Designing a minibinder against a DUF3168 domain-containing protein

Our target is a DUF3168 domain-containing protein from Oceanospirillales, possibly a single domain of it, with this sequence: MDEPIPESRILAALIARLESVCSNVKTGYPATGLEDDIDVPAILVQLESLTELNRSGHRGLYQLQFLISLAVRTSEASTESLLQLSHEIRQELAPGTRLCPASRKHQLTETQFDIAPAHGRLSFADIGLQVDTVLSP

We start from this 71-residue minibinder: MSLSDFEEEEREELVEMGRFVLAYERAEARGEADPGKTNHYYMSAHVLKNELAKHGLTIEEFERMMDRELN

Computed backbone of the complex, before any changes:
Amino acid sequence: MDEPIPESRILAALIARLESVCSNVKTGYPATGLEDDIDVPAILVQLESLTELNRSGHRGLYQLQFLISLAVRTSEASTESLLQLSHEIRQELAPGTRLCPASRKHQLTETQFDIAPAHGRLSFADIGLQVDTVLSP
Amino acid sequence: MSLSDFEEEEREELVEMGRFVLAYERAEARGEADPGKTNHYYMSAHVLKNELAKHGLTIEEFERMMDRELN
């Protein structure tokens, strides 16, 4: 009977959008531990925080902070690959349309690149995403 | 099995990934791990696990191998 909570619906919508860029999308919240192998390129999504921005009665405006980590194998082309894939992620998550009906506005924050200095390691782009939603305790 | 059993380029790549993974685990045990690198560690450890499985090794076996041979 009960539909998923708004936070879960927003996460599902985010995953679906990211899957259009890279089919290998995982969440960083394993309830029982991740047993699946991770193959790269891959995207790992974590919800880092849920912050009450204001409250009116028993409803409040909340902000979800997601961290989206894109990983590739380190190579001579790693910077270009990360730039291209992160650009596609930013296009999929551009403001102007809601992620889903449960969400309000969203905005991308800082993207940080971590290019490993050695072949054999992974290189990353870490993309911040803030999503507003209205929740009832 | 020994690190010398790997081809040189593959050995260097596995050891570099293993050094990062092991360094993060040791930092975590000391309460000094960078929480901003948790995703990096998680993804790196699982990729390393996949590569080592192709050689019939676990991460733990490989870490012991590195400890013995790279001292």

All structures and outcomes here are computed rather than measured, with each effect judged by comparing predicted interfaces.

The first trial takes the starting design as its template and changes F to K at position 20, in the binder's first helix. The mutation is predicted to be severely damaging. F20 rests against the target's R121, and with lysine there the binder can no longer be placed reliably. A likely reason is that we have replaced a ring that can lie along an arginine with a positive charge that repels it. We keep F20.

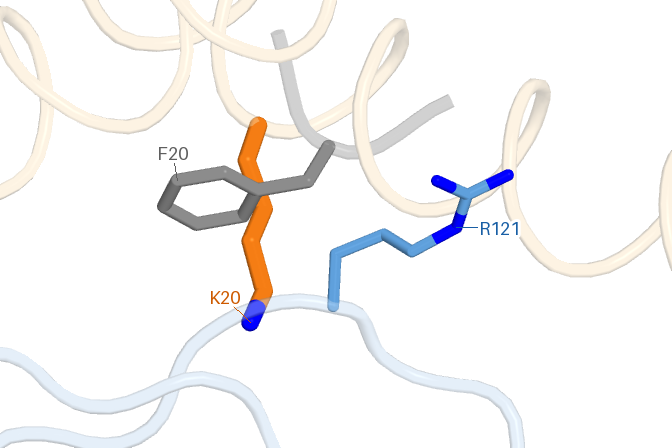
F to K at position 20 beside the target's R121, with the old side chain in gray, the new one in orange and the target in blue. The close-ups each come from a single predicted structure, whose polar contacts are dashed; the description keeps to bonds found in a majority of the models.

Trial 2 moves to the second helix, with V to Q at position 47. Predicted affinity decreases. The valine only grazes the target's I38, V40, R73 and L122. Glutamine settles against L122, while the binder's M43 shifts from the target's A71 toward I38. These surroundings are mostly hydrophobic, so a polar amide may be poorly repaid for the water it gives up. The template stays as it is.

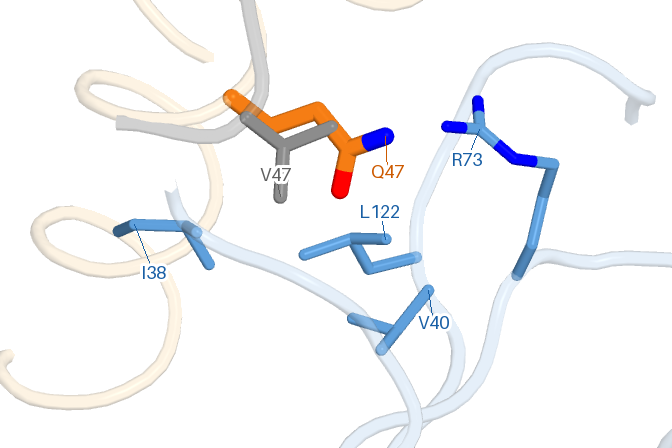
V to Q at position 47, among the target's I38, V40, R73 and L122.

In trial 3 we have F to I at position 20, which is predicted to be tolerated. The ring's contact with the target's R121 disappears, isoleucine finds no consistent partner, and the binder adopts a different pose. An uncharged replacement thus seems easier to accept than lysine, although the new pose means we cannot say that isoleucine does the ring's job. We do not carry it forward.

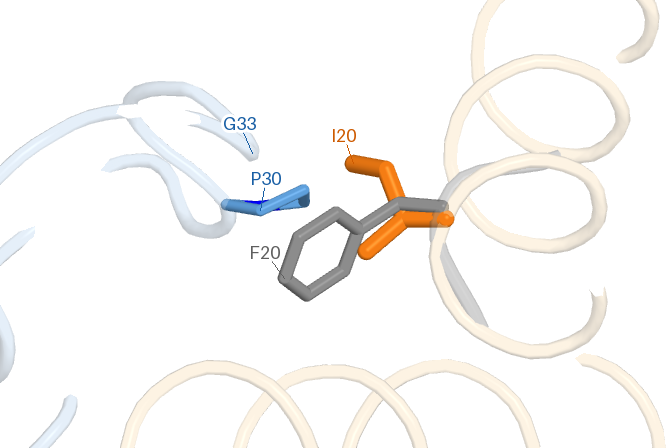
F to I at position 20, with the old binder laid onto the new pose and the target's P30 and G33 drawn.

Trial 4 changes V to F at position 47, and predicted binding is about as strong as before. Where valine makes glancing contact, the ring presses against the target's V40, R73 and L122. Meanwhile R73 switches its salt bridge from the binder's E51 to E13. Set beside glutamine, this suggests that the site prefers a hydrophobic side chain but gives little reward for extra size. Valine stays.

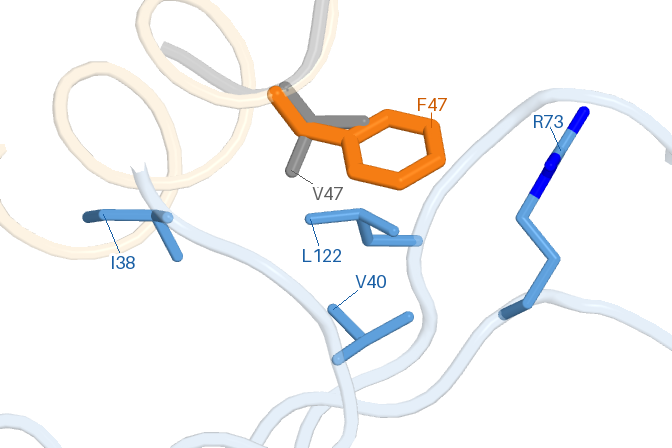
V to F at position 47, with the target's I38, V40, R73 and L122.

Trial 5 is M to F at position 17, in the first helix. Predicted binding is weaker. Methionine lies against the target's R121 and L122, and phenylalanine keeps both and adds G120. The binder's Y42 also reaches the target's P30. The contacts alone do not explain the decline, though a rigid ring may fit less comfortably than a flexible chain. We stay with the template.

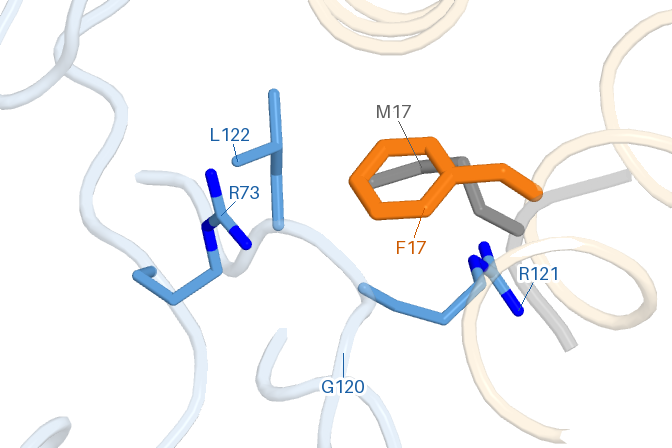
M to F at position 17, near the target's R73, G120, R121 and L122.

Trial 6 combines two mutations in the second helix, N to Y at position 39 and S to Y at position 44. Together they are predicted to destabilize the complex greatly. In the template, N39 sits against the target's L44 and hydrogen bonds to Q46 and S69, while the small S44 just brushes the target's L122 and F124. The variant has no dependable binding pose. Crowding against the target's strands is plausible, but we cannot tell which tyrosine is responsible, and we keep neither.

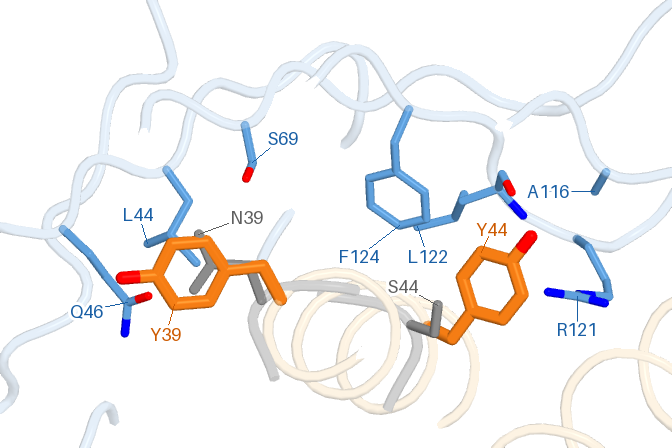
N to Y at position 39 and S to Y at position 44, laid onto the earlier pose near the target's L44, Q46, S69, L122 and F124.

With trial 7, M to I at position 43, predicted affinity is essentially unchanged. M43 projects from the second helix onto a hydrophobic patch formed by the target's A42, L44, A71 and F124. Isoleucine loses A42 but holds the rest, and the binder's Y42 picks up the target's P30. A branched hydrophobic side chain apparently covers enough of the patch. With nothing gained, we retain methionine.

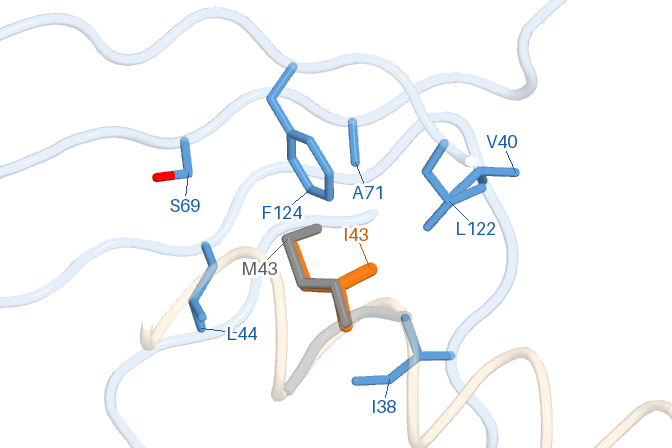
M to I at position 43, with target residues including L44, A71 and F124.

Trial 8 changes H to A at position 46, a turn further along the same helix. Predicted affinity increases. Histidine touches I38 in a target loop, whereas alanine touches both L34 and I38, and the binder's neighboring V47 now packs against I38 too. Perhaps removing the polar ring lets these hydrophobic loop residues nestle closer, and alanine also generally favors a helix. This variant becomes the template.

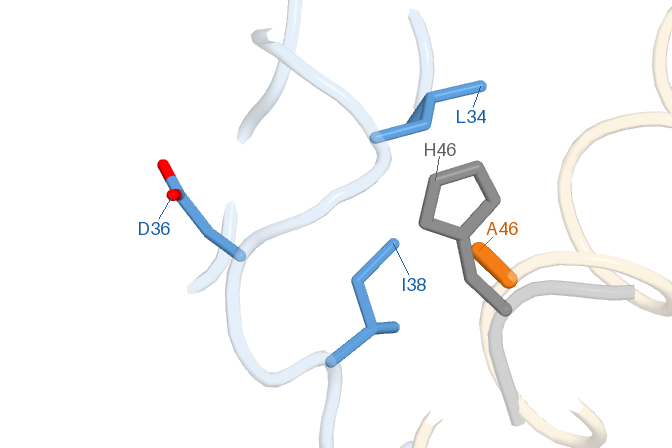
H to A at position 46, beside the target's L34, D36 and I38.

Trial 9, E to H at position 13 in the first helix, is predicted to be tolerated. Glutamate rests on the target's G120, while histidine hydrogen bonds to that residue's backbone and leans on R73. Elsewhere, the binder's K49 gains a hydrogen bond to the backbone of the target's L34, but the binder's E51 loses its salt bridge to R73. Gains and losses seem to cancel, and we keep E13.

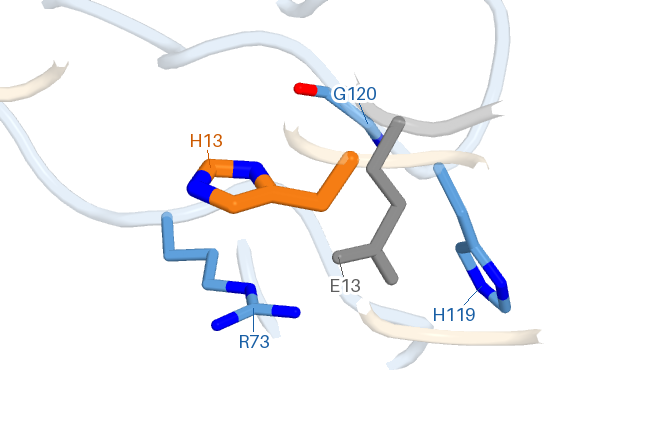
E to H at position 13, with the target's R73, H119 and G120.

In trial 10 the mutation is M to K at position 43, and predicted binding is far weaker. In the current template, methionine covers the target's A42, I43, L44, A71 and F124. With lysine, no convincing arrangement of the complex emerges. Recall that isoleucine is tolerated here. Lysine resembles methionine in being long and flexible, so the probable problem is burying a charge on a hydrophobic patch. M43 remains.

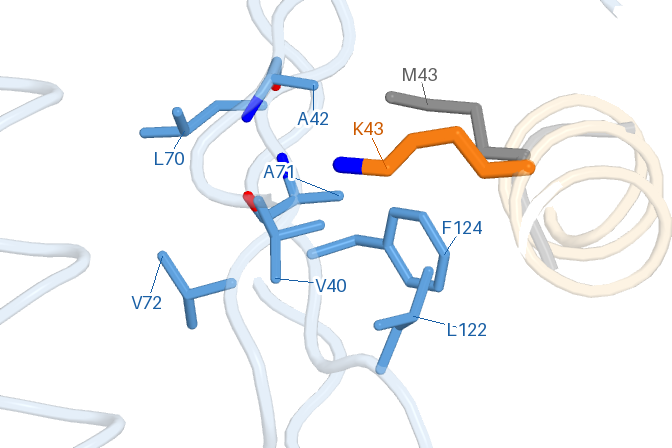
M to K at position 43, laid onto the earlier pose among target residues including A42, A71 and F124.

Trial 11 changes M to W at position 17, which is predicted to destabilize the complex. Tryptophan preserves methionine's contacts with the target's R121 and L122 and extends to R73 and G120. Further away, the binder's N39 trades packing on the target's Y29 for Q46. As with phenylalanine, a ring touches more of the target and fares worse, possibly because its bulk disturbs how the helices sit. We set it aside.

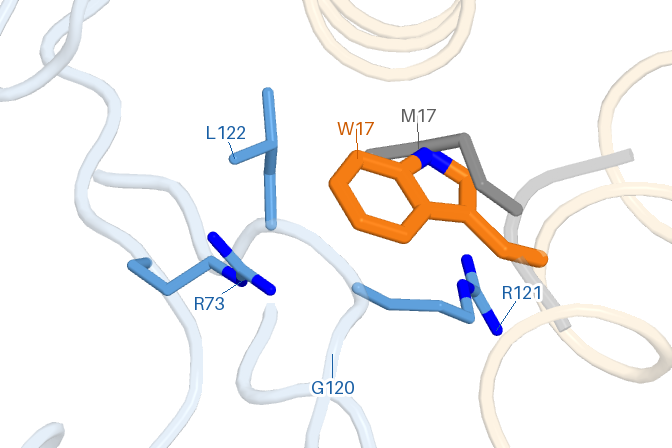
M to W at position 17, near the target's R73, G120, R121 and L122.

Trial 12 pairs E to D at position 13 with G to L at position 36. Predicted affinity hardly moves. The shorter acid still touches the target's G120 and adds a hydrogen bond to H119. Position 36, in the loop before the binder's second helix, has no lasting contact with the target as either glycine or leucine. Both sites appear permissive, but neither mutation enters the template.

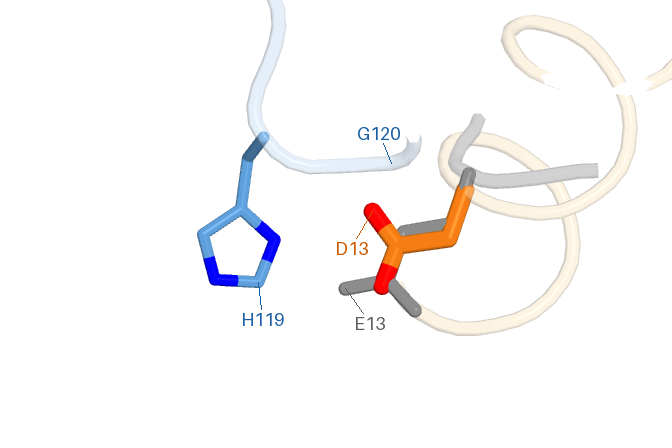
E to D at position 13, beside the target's H119 and G120.

Trial 13 is Y to E at position 42, in the second helix, and the predicted effect is neutral. Tyrosine lies against the target's Y29, while glutamate meets P30 instead. The binder's N39 also loses its packing and hydrogen bond with Y29. That such a different side chain costs so little suggests that these Y29 contacts are dispensable. We continue with Y42.

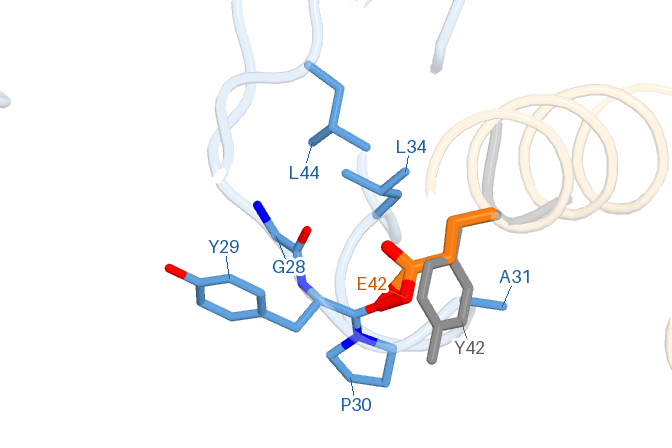
Y to E at position 42, with target residues including Y29, P30 and L34.

Trial 14 brings E to R at position 16, in the first helix, together with K to G at position 37, in the loop. Predicted affinity decreases sharply. E16 touches the target's A118 and R121, and arginine keeps A118 but exchanges R121 for G120. Glycine erases K37's salt bridge with the target's D114, and the binder's N39 and V47 lose contact with the target's Y29 and I38, respectively. The missing salt bridge, a floppier loop or a positive charge near R121 could each contribute, and this trial cannot separate them. We drop both mutations.

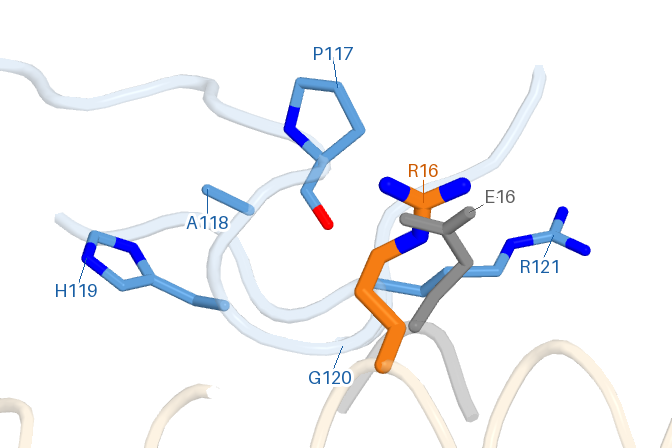
E to R at position 16, alongside the target's P117 through R121.

Trial 15 combines E to D at position 13 with N to F at position 39. The pair is predicted to be highly damaging. Phenylalanine spreads over the target's A42, L44, S69, L70, A71 and F124, but cannot make asparagine's hydrogen bonds to Y29 and S69. The pose shifts, and D13 leaves the target's G120 for a salt bridge with R121. The binder's F20 loses R121, its M17 loses L122, and its H40 loses the hydrogen bond to D114. Since D13 is tolerated in trial 12, suspicion falls on F39, although it is not tested alone. The template is unchanged.

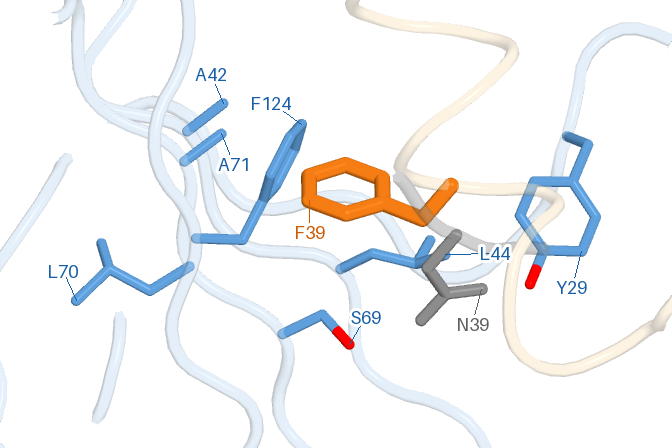
N to F at position 39, with target residues including Y29, L44, S69 and F124.

In trial 16 we change H to Y at position 40, in the second helix. Predicted binding is much weaker. Histidine sits against the target's F124 and hydrogen bonds to both D114 and D126, whereas the tyrosine variant cannot be positioned with any certainty. Histidine's compact ring has two nitrogens that can serve neighboring acids. Tyrosine is longer and offers only a hydroxyl at its tip, so it probably cannot reproduce that geometry. We keep H40.

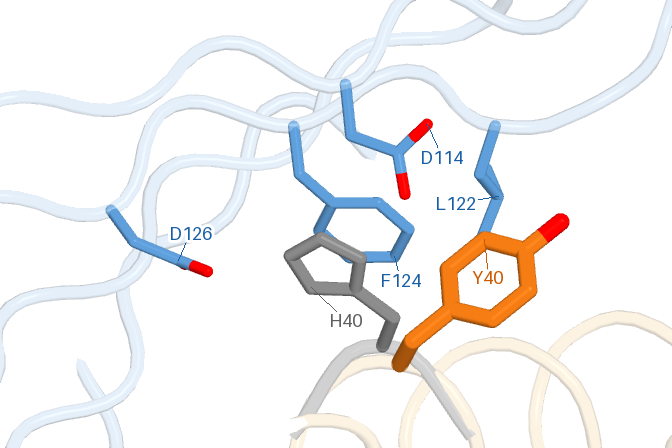
H to Y at position 40, with the target's D114, L122, F124 and D126.

Trial 17 makes two mutations in the first helix, M to L at position 17 and F to Y at position 20. The combination is predicted to be advantageous. Leucine only skims the target's G120 and R121, where methionine packs against R121 and L122. Tyrosine maintains the ring contact with R121. Elsewhere, the binder's T38 and N39 let go of the target's Y29, and N39 gains a hydrogen bond to D126. A compact residue beside a more polar ring may seat the binder better, but we cannot credit either alone. Both join the template.

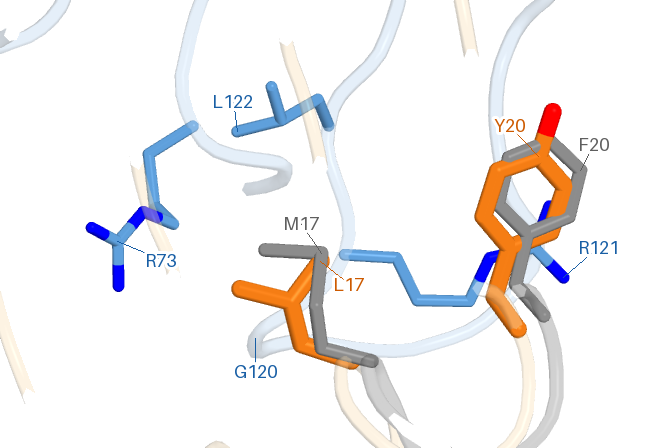
M to L at position 17 and F to Y at position 20, near the target's R73, G120, R121 and L122.

Trial 18, E to D at position 51 in the second helix, is predicted to stabilize the complex. Both acids form a salt bridge with the target's R73, and the visible difference is a distant one, as the binder's T38 regains the target's Y29. The contacts therefore offer no clear explanation. One possibility is that the shorter side chain gives up less freedom in making the same bridge. We carry D51 forward.

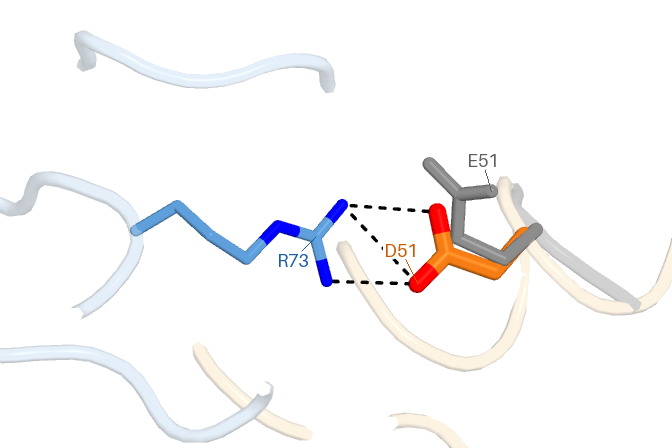
E to D at position 51, beside the target's R73.

Trial 19 changes L to F at position 17, and predicted affinity decreases steeply. Leucine lightly touches the target's R73, G120 and R121, while phenylalanine presses on G120 and R121. Its neighbors rearrange: the binder's E13 leaves the target's H119 and G120 for a salt bridge with R121, and its E16 loses A118. Once again an aromatic residue fares badly here, perhaps by wedging the first helix out of position. We keep leucine.

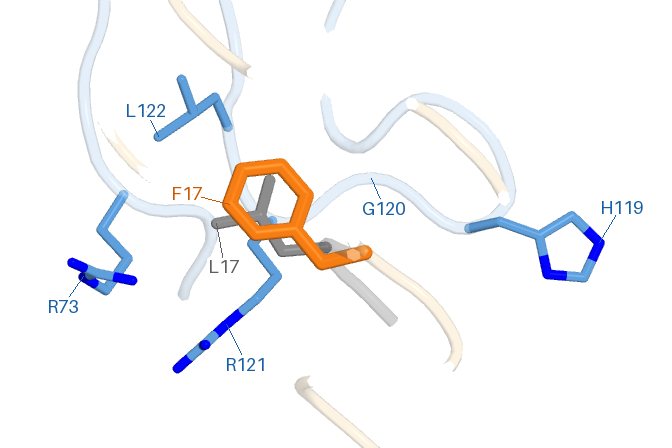
L to F at position 17, with the target's R73 and H119 through L122.

The best design overall is therefore the template from trial 18. It carries M to L at position 17, F to Y at position 20, H to A at position 46 and E to D at position 51. Its interface is modelled with confidence, and its predicted binding is far stronger than that of the starting design.

Here is its sequence: MSLSDFEEEEREELVELGRYVLAYERAEARGEADPGKTNHYYMSAAVLKNDLAKHGLTIEEFERMMDRELN

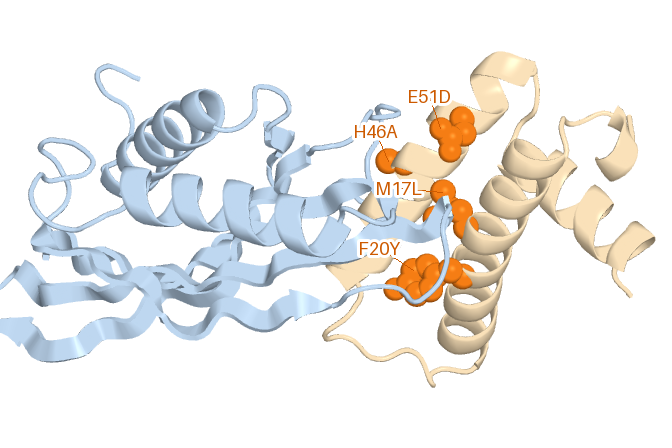
The whole final complex, with the target in pale blue, the binder in pale orange and the side chains that differ from the start as orange spheres.

So what does this target want from a binder? The predictions favor a second helix that sets a hydrophobic anchor beside precise polar contacts. The anchor is methionine or isoleucine at position 43, over the target's L44, A71 and F124. The polar contacts come from histidine at 40, bonding to the target's D114 and D126, and probably asparagine at 39, bonding to S69 and D126. Further along, they favor a small alanine at 46 against the target's L34 and I38, and a hydrophobic residue at 47.

Around that center, the favored design pairs opposite charges, with K37 meeting the target's D114 and an acid at 51, preferably aspartate, meeting R73. In the first helix, the predictions favor leucine at 17 together with tyrosine at 20, whose ring lies on the target's R121. Positions 13 and 42 accept the replacements tried.

The predictions argue against lysine at 20 or 43, tyrosine at 40, glutamine at 47 and aromatic bulk at 17. From paired mutations only, they also caution against rings at 39 and 44, and against arginine at 16 combined with glycine at 37. On this surface, a side chain that touches more of the target is often predicted to bind no better, and sometimes much worse, than a smaller one.